# A nanobody against NrdH-redoxin

The surface covered by this nanobody runs from a charged helix and loop, along a largely hydrophobic strand, to a further loop and helix. It belongs to NrdH-redoxin from the FCB group, and the sequence shown may be one domain of that protein.

Target sequence: MKKVTIYSKPDCHLCDIAKERVLNVQKRVPFELEMVDIRGTQVLFDRYCEKIPVVAIDEQEIFVYRVSEKVLEKKLQE

Starting nanobody: QVQLVESGGGLVQAGGSLRLSCAASGSIGKILFMGWYRQAPGKQRELVAVISSRGRIRYADSVEGRSTISSDNAKNTVYLQLSSLKPEDTAVYYCNAQVLGRRLPGLILDYWGQGTQVTVSS

Modelled complex:
């Protein structure tokens, strides 16, 4: 089963939209969902502070800023 | 499509220096990050240094203080100056670029160069 990770932080409108779209896909395609707050470590902050939200599948970063539900669903079935 | 061309690798004695270059060409969209990774025989590929389009820099602990990454955004080129080289720095060094795709909203495209060998002799 694939794992989808969303790198985000509070007070991030694009992050909220990305989460909604990922959850919509989860209604149709099974996967594990992990939410990661980039403020948790300096390594995460340095990597993601200029590019959030990021959506990854099995640790491969696929989207930044915006998420296409159609493309995410397609990527999960590959 | 984006091509990455590395140059500047070679054989150098311990304590020496090398300057690696990576030029991006082709249908370049918005570059988010450019940087350098390395892979020694039998080891996993590891980060060396990365620079964002806004100039934020991150170094791996193993090279901090001995390396400098810089960019020439007008030429879509990133440079890695390696100094005080040790035999442990021997590896194939790969240029990486993360680019925001033009056709699909938010899609990240990762491009990799073919690699340039750095060999540090005792």
């Amino acid at each position: 089963m694939k794992k989808v990770t969303i790198y985000s932080k509070p007070d991030c409108h694009l992050c909220d939209i990305a989460k909604e779209r990922v959850l919509n896909v989860q209604k149709r395609v099974p996967f594990e969902l992990e939410m990661v707050d980039i403020r948790g470590t300096q390594v995460l902050f340095d990597r993601y502070c200029e590019k959030i939200p990021v959506v990854a599948i099995d640790e491969q970063e696929i989207f930044v800023y915006r998420v296409s539900e159609k493309v995410l669903e397609k990527k999960l079935q590959e | 499509q984006v091509q990455l061309v590395e140059s500047g690798g070679g054989l150098v004695q311990a304590g020496g220096s090398l300057r690696l270059s990576c030029a991006a060409s082709g249908s370049i969209g918005k570059i988010l990050f450019m940087g350098w990774y390395r892979q020694a025989p039998g080891k996993q590929r590891e980060l060396v240094a990365v620079i964002s389009s806004r100039g934020r820099i991150r170094y791996a602990d193993s090279v901090e203080g001995r390396s400098t990454i810089s960019s020439d955004n007008a030429k879509n080129t990133v440079y890695l100056q390696l100094s005080s080289l040790k035999p442990e720095d021997t590896a194939v060094y790969y240029c990486n670029a993360q680019v925001l795709g033009r056709r699909l909203p938010g899609l990240i495209l990762d491009y990799w160069g073919q690699g340039t060998q750095v060999t540090v002799s005792s």

All structures and outcomes here are a structural model's predictions, plausible but untested by experiment. Residues are numbered sequentially along each chain, not by an antibody scheme. Every edit was made in the binder, and each variant was compared with the baseline, the best design up to that point.

## CDR3 along the target's strand and helix

The first variant changed L to F at position 107, where the leucine only grazed target I62, F63 and K75. The edit was predicted to be harmless but brought no clear gain. The phenylalanine lay against all of those residues and reached target V71, yet the fuller contact was not enough to displace the baseline.

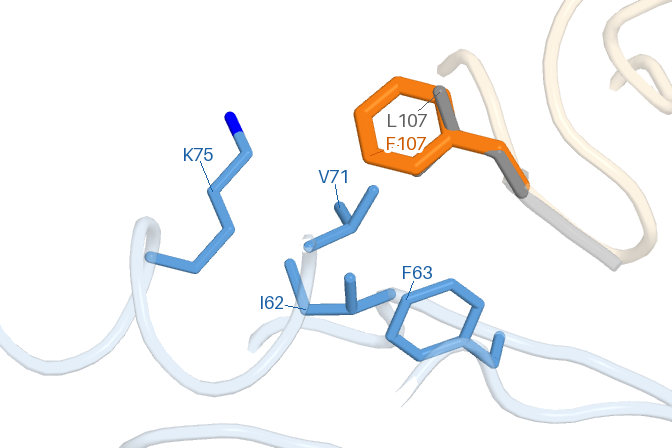
L to F at position 107 beside target I62, F63, V71 and K75, with the old side chain gray, the new one orange and target residues blue. Dashes in these pictures mark polar contacts in a single prediction; a bond that most other predictions lack is treated as absent in the text.

The same leucine, loosely touching target I62, F63 and K75, was next edited from L to V at position 107. Predicted affinity was lower, and the model could not place the binder reliably. Valine is shorter and branches next to the backbone, so it may have fallen short of this greasy patch.

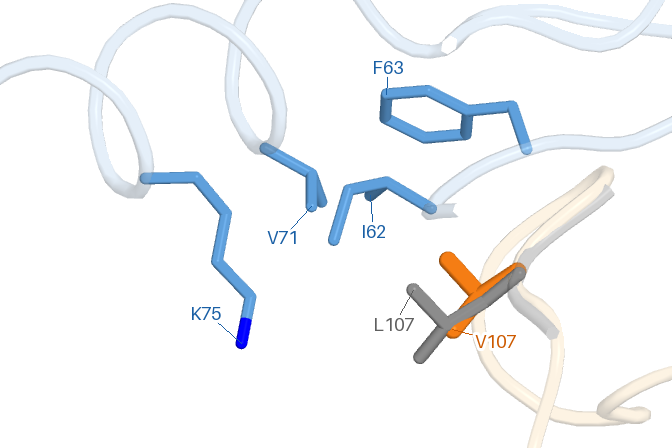
L to V at position 107, with target I62, F63, V71 and K75.

Changing L to Y at position 107 brought a hydroxyl-bearing ring to that lightly touched patch. Computed binding stayed about level, and leucine was kept. The tyrosine rested against target I62, F63, V71 and K75 and hydrogen-bonded to K75. The site seemed to have room for a ring without rewarding it.

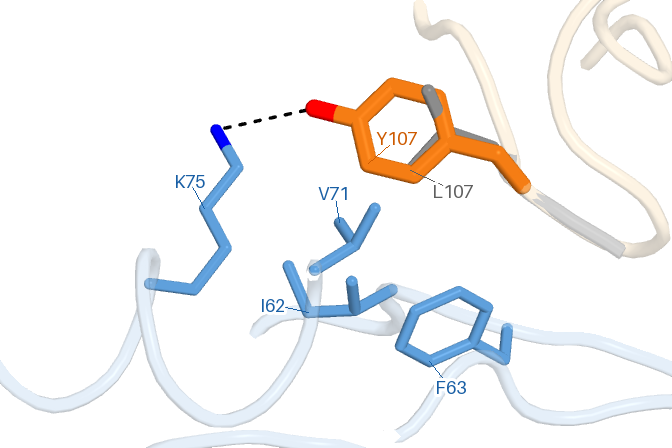
L to Y at position 107, with target I62, F63, V71 and K75.

One variant combined Q to N at position 98, G to W at position 106 and I to R at position 108. The glutamine had hydrogen-bonded to target K51 and E61. The glycine had made a backbone hydrogen bond with target V64, and the isoleucine another with I62 while lying along target E61 through V64. Together the edits were predicted to be very damaging, and no dependable binding mode emerged. They may have disrupted the strand-like pairing between the chains, though this variant could not single out a cause.

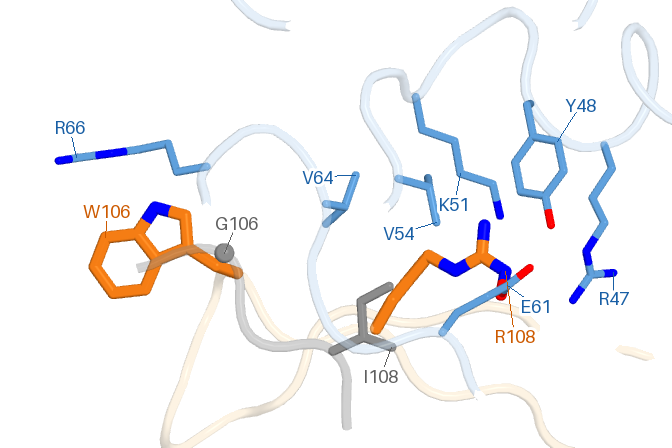
I to R at position 108 and G to W at position 106, with target R47, Y48, K51, V54, E61, V64 and R66.

An edit of L to D at position 107 swapped the slight contacts with target I62, F63 and K75 for an acidic side chain. Computed binding went down sharply, leaving the pose uncertain. Despite the nearby lysine, holding a charge against hydrophobic residues probably cost too much lost hydration.

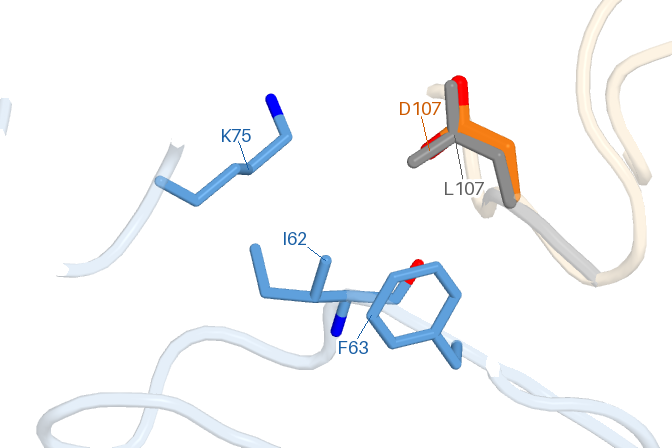
L to D at position 107, with target I62, F63 and K75.

With L to P at position 107, proline replaced the leucine that brushed target I62, F63 and K75. This was computed to be strongly unfavorable, with no well-defined complex. Proline restricts the backbone and may have distorted it between binder G106 and I108, which both bonded to the target's backbone.

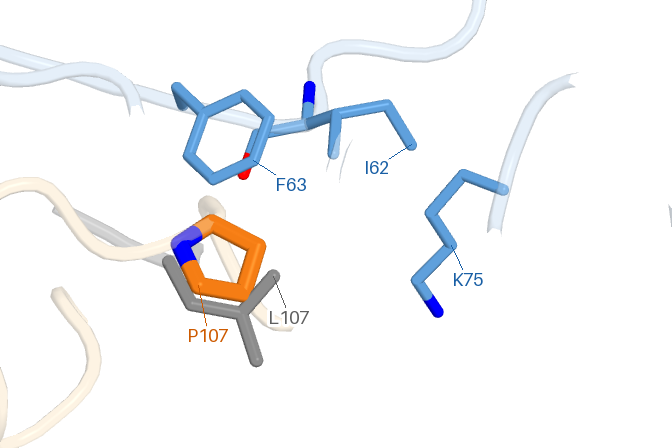
L to P at position 107, laid onto the earlier design's pose, with target I62, F63 and K75.

The edit G to R at position 106 added a long, charged side chain where glycine had bonded to the backbone of target V64. Predicted affinity was far lower, and the binder's placement became unreliable. Glycine allows close approach and unusual backbone angles, and either may have been needed here.

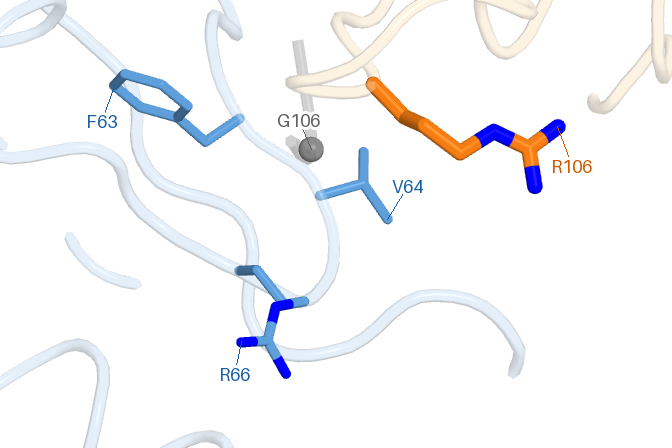
G to R at position 106, with target F63, V64 and R66.

## CDR1 and CDR2 at the charged loop

In CDR2, R to N at position 56 replaced an arginine that leaned on target C49 and E50 and formed a salt bridge with E50. The edit was predicted to be harmful, and the model settled on no clear pose. Short, neutral asparagine presumably lacked both the reach and the charge for that pairing.

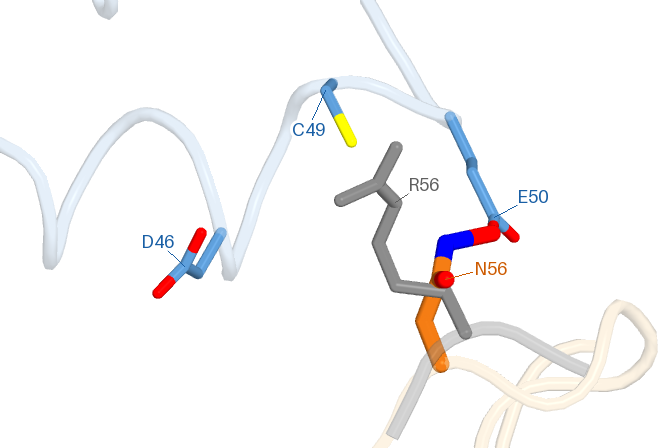
R to N at position 56, with target D46, C49 and E50.

In CDR1, F to Q at position 33 removed a ring that had rested against target K51. Computed binding went up substantially, and this variant became the baseline. The glutamine only skimmed K51, while binder R58 gained contact with target R47. These contacts did not fully explain so large a gain, but a flexible polar residue may have suited the charged surroundings and let CDR2 settle closer.

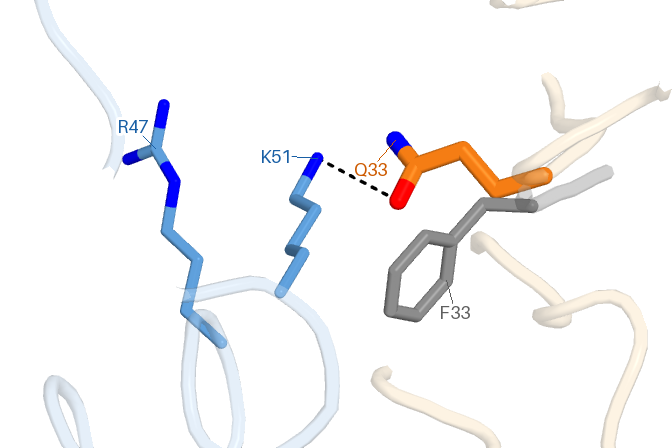
F to Q at position 33, with target R47 and K51.

The next variant joined S to R at position 52, R to Y at position 54 and L to A at position 100. The serine had hydrogen-bonded to target E50, the arginine had lain against E50, and the leucine had grazed target V64. The combination was predicted to be highly damaging and gave no trustworthy pose. Disturbing the residues around E50 was a plausible cause, but the edits' effects could not be separated.

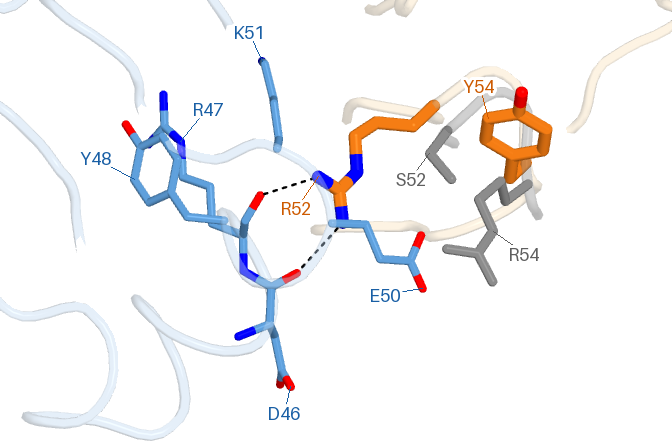
S to R at position 52 and R to Y at position 54, with target D46, R47, Y48, E50 and K51.

## The tip and flanks of CDR3

An edit of G to M at position 106 put a flexible, uncharged side chain at the backbone link to target V64. Predicted affinity was much lower, and the docking was uncertain. Since methionine fared like arginine, bulk or lost backbone freedom seemed a likelier cause than charge.

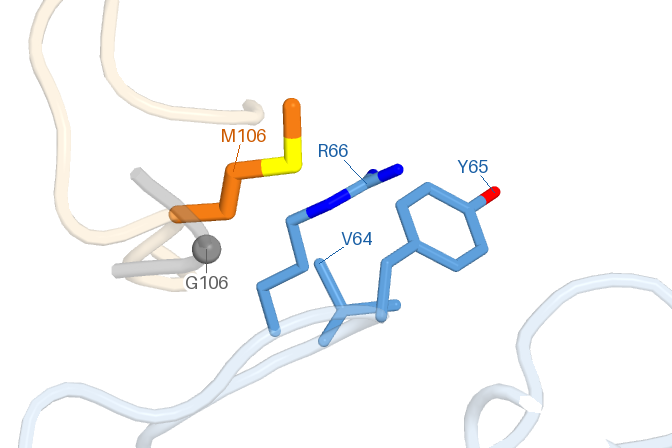
G to M at position 106, with target V64, Y65 and R66.

Another variant carried R to S at position 102, L to E at position 104 and P to E at position 105. The arginine had no consistent target contact, the leucine lay against target V71, and the proline lightly touched target F63 and R66. The set was predicted to be advantageous and was carried forward. Binder S102 stayed free of the target, while E104 formed a salt bridge with target R66. Binder E105 contacted target S68 and V71 and made a backbone hydrogen bond with S68. Charge pairing may have helped, as may replacing proline, which has no backbone NH, but no edit was tested alone.

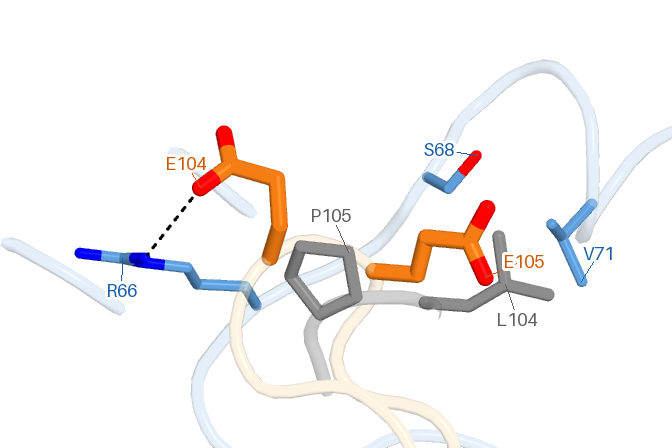
P to E at position 105 and L to E at position 104, with target R66, S68 and V71.

The edit Q to D at position 98 replaced the amide that hydrogen-bonded to target K51 and E61. It was computed to be very unfavorable. The aspartate sat near the like charge of E61, so repulsion was a likely reason, along with the loss of glutamine's reach and its ability to both donate and accept hydrogen bonds.

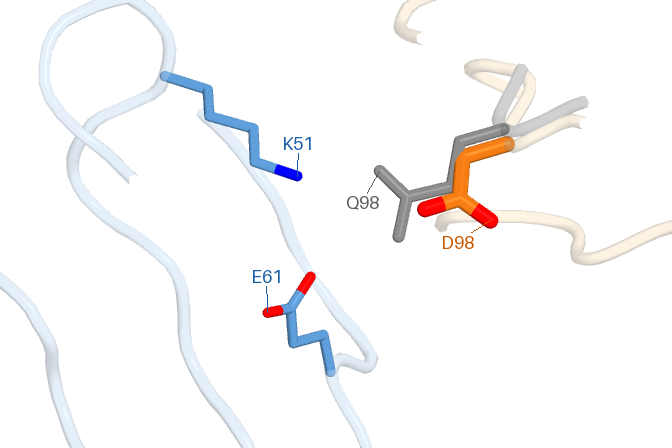
Q to D at position 98, with target K51 and E61.

I to R at position 108 was then made alone, replacing the isoleucine that lay along target E61 through V64 and bonded to the backbone of I62. It was predicted to be tolerated, with no real gain, so isoleucine stayed. The arginine kept the I62 bond and contact with E61 and V64, adding a salt bridge to E61 and a hydrogen bond to its backbone. Binder L32 gained contact with target V64, and binder L107 with target F63 and V71, but binder Q98 lost its bond to E61. Gains and losses apparently balanced, which suggested that the other edits had driven the earlier drop in the variant containing this arginine.

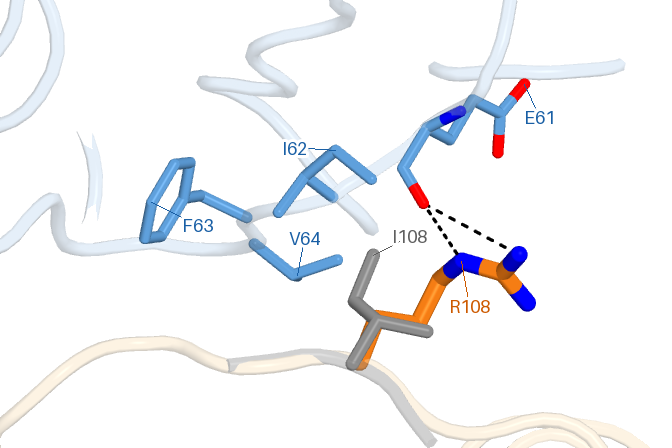
I to R at position 108, with target E61, I62, F63 and V64.

G to I at position 101 altered a residue with no lasting target contact. The edit was predicted to be helpful and entered the baseline. The isoleucine also stayed clear of the target. Elsewhere, binder L32 gained contact with target V64, while binder E105 lost target V71 and binder I108 lost target F63. The contacts offered no clear explanation, though a stiffer loop might have favored the bound shape.

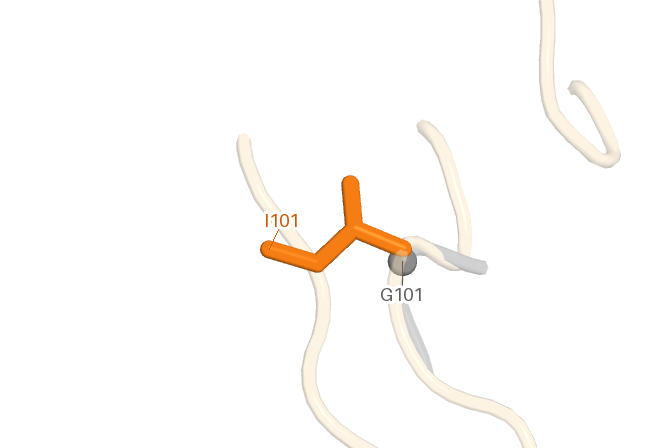
G to I at position 101, with no target residue close enough to be drawn.

G to L at position 106 placed a branched hydrophobic residue at the backbone bond with target V64. Computed binding went down steeply, and no convincing pose was found. As with the other replacements here, the side chain probably crowded the paired backbones or restricted the loop.

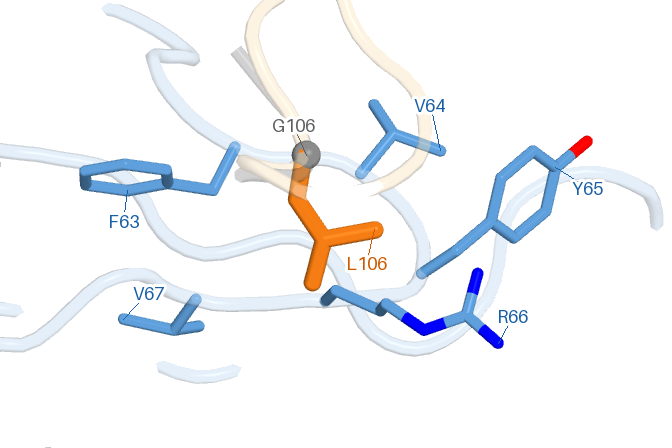
G to L at position 106, laid onto the earlier design's pose, with target F63, V64, Y65, R66 and V67.

## The interface as a whole

The best design carried F to Q at position 33, G to I at position 101, R to S at position 102, L to E at position 104 and P to E at position 105. Its predicted affinity was far higher than the starting design's, and its interface was modelled with confidence.

Final nanobody: QVQLVESGGGLVQAGGSLRLSCAASGSIGKILQMGWYRQAPGKQRELVAVISSRGRIRYADSVEGRSTISSDNAKNTVYLQLSSLKPEDTAVYYCNAQVLISREEGLILDYWGQGTQVTVSS

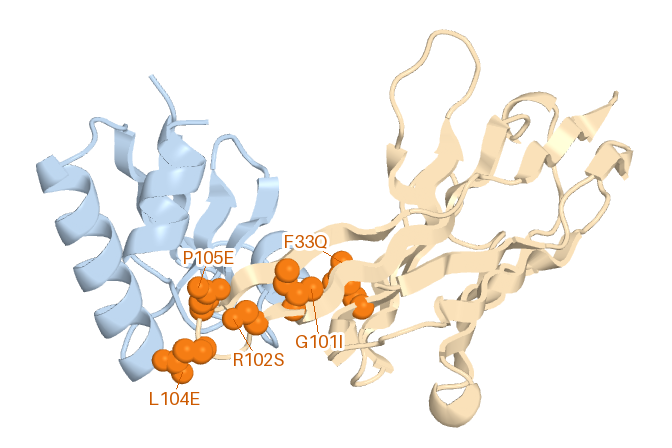
The whole final complex, with the target pale blue, the binder pale orange and side chains that differ from the start as orange spheres.

Along the target's strand and the following loop, the predictions favored backbone pairing, with binder positions 105, 106 and 108 bonded to target S68, V64 and I62. Glycine was preferred at 106, isoleucine or arginine served at 108, and leucine or an aromatic ring suited 107. Binder L32 and L100 added hydrophobic contact with target V64 and Y65. Glutamates at 104 and 105 were favored as part of a set, although the salt bridge to target R66 was not among the final contacts.

On the charged side, the predictions favored binder R56 paired with target D46 and E50, alongside binder S52 and R54 at E50. They preferred glutamine over phenylalanine at 33, and a neutral glutamine at 98 to bridge target K51 and E61. They argued against bulky side chains at 106, valine, aspartate or proline at 107, aspartate at 98, and trading the arginine at 56 for a short, neutral residue.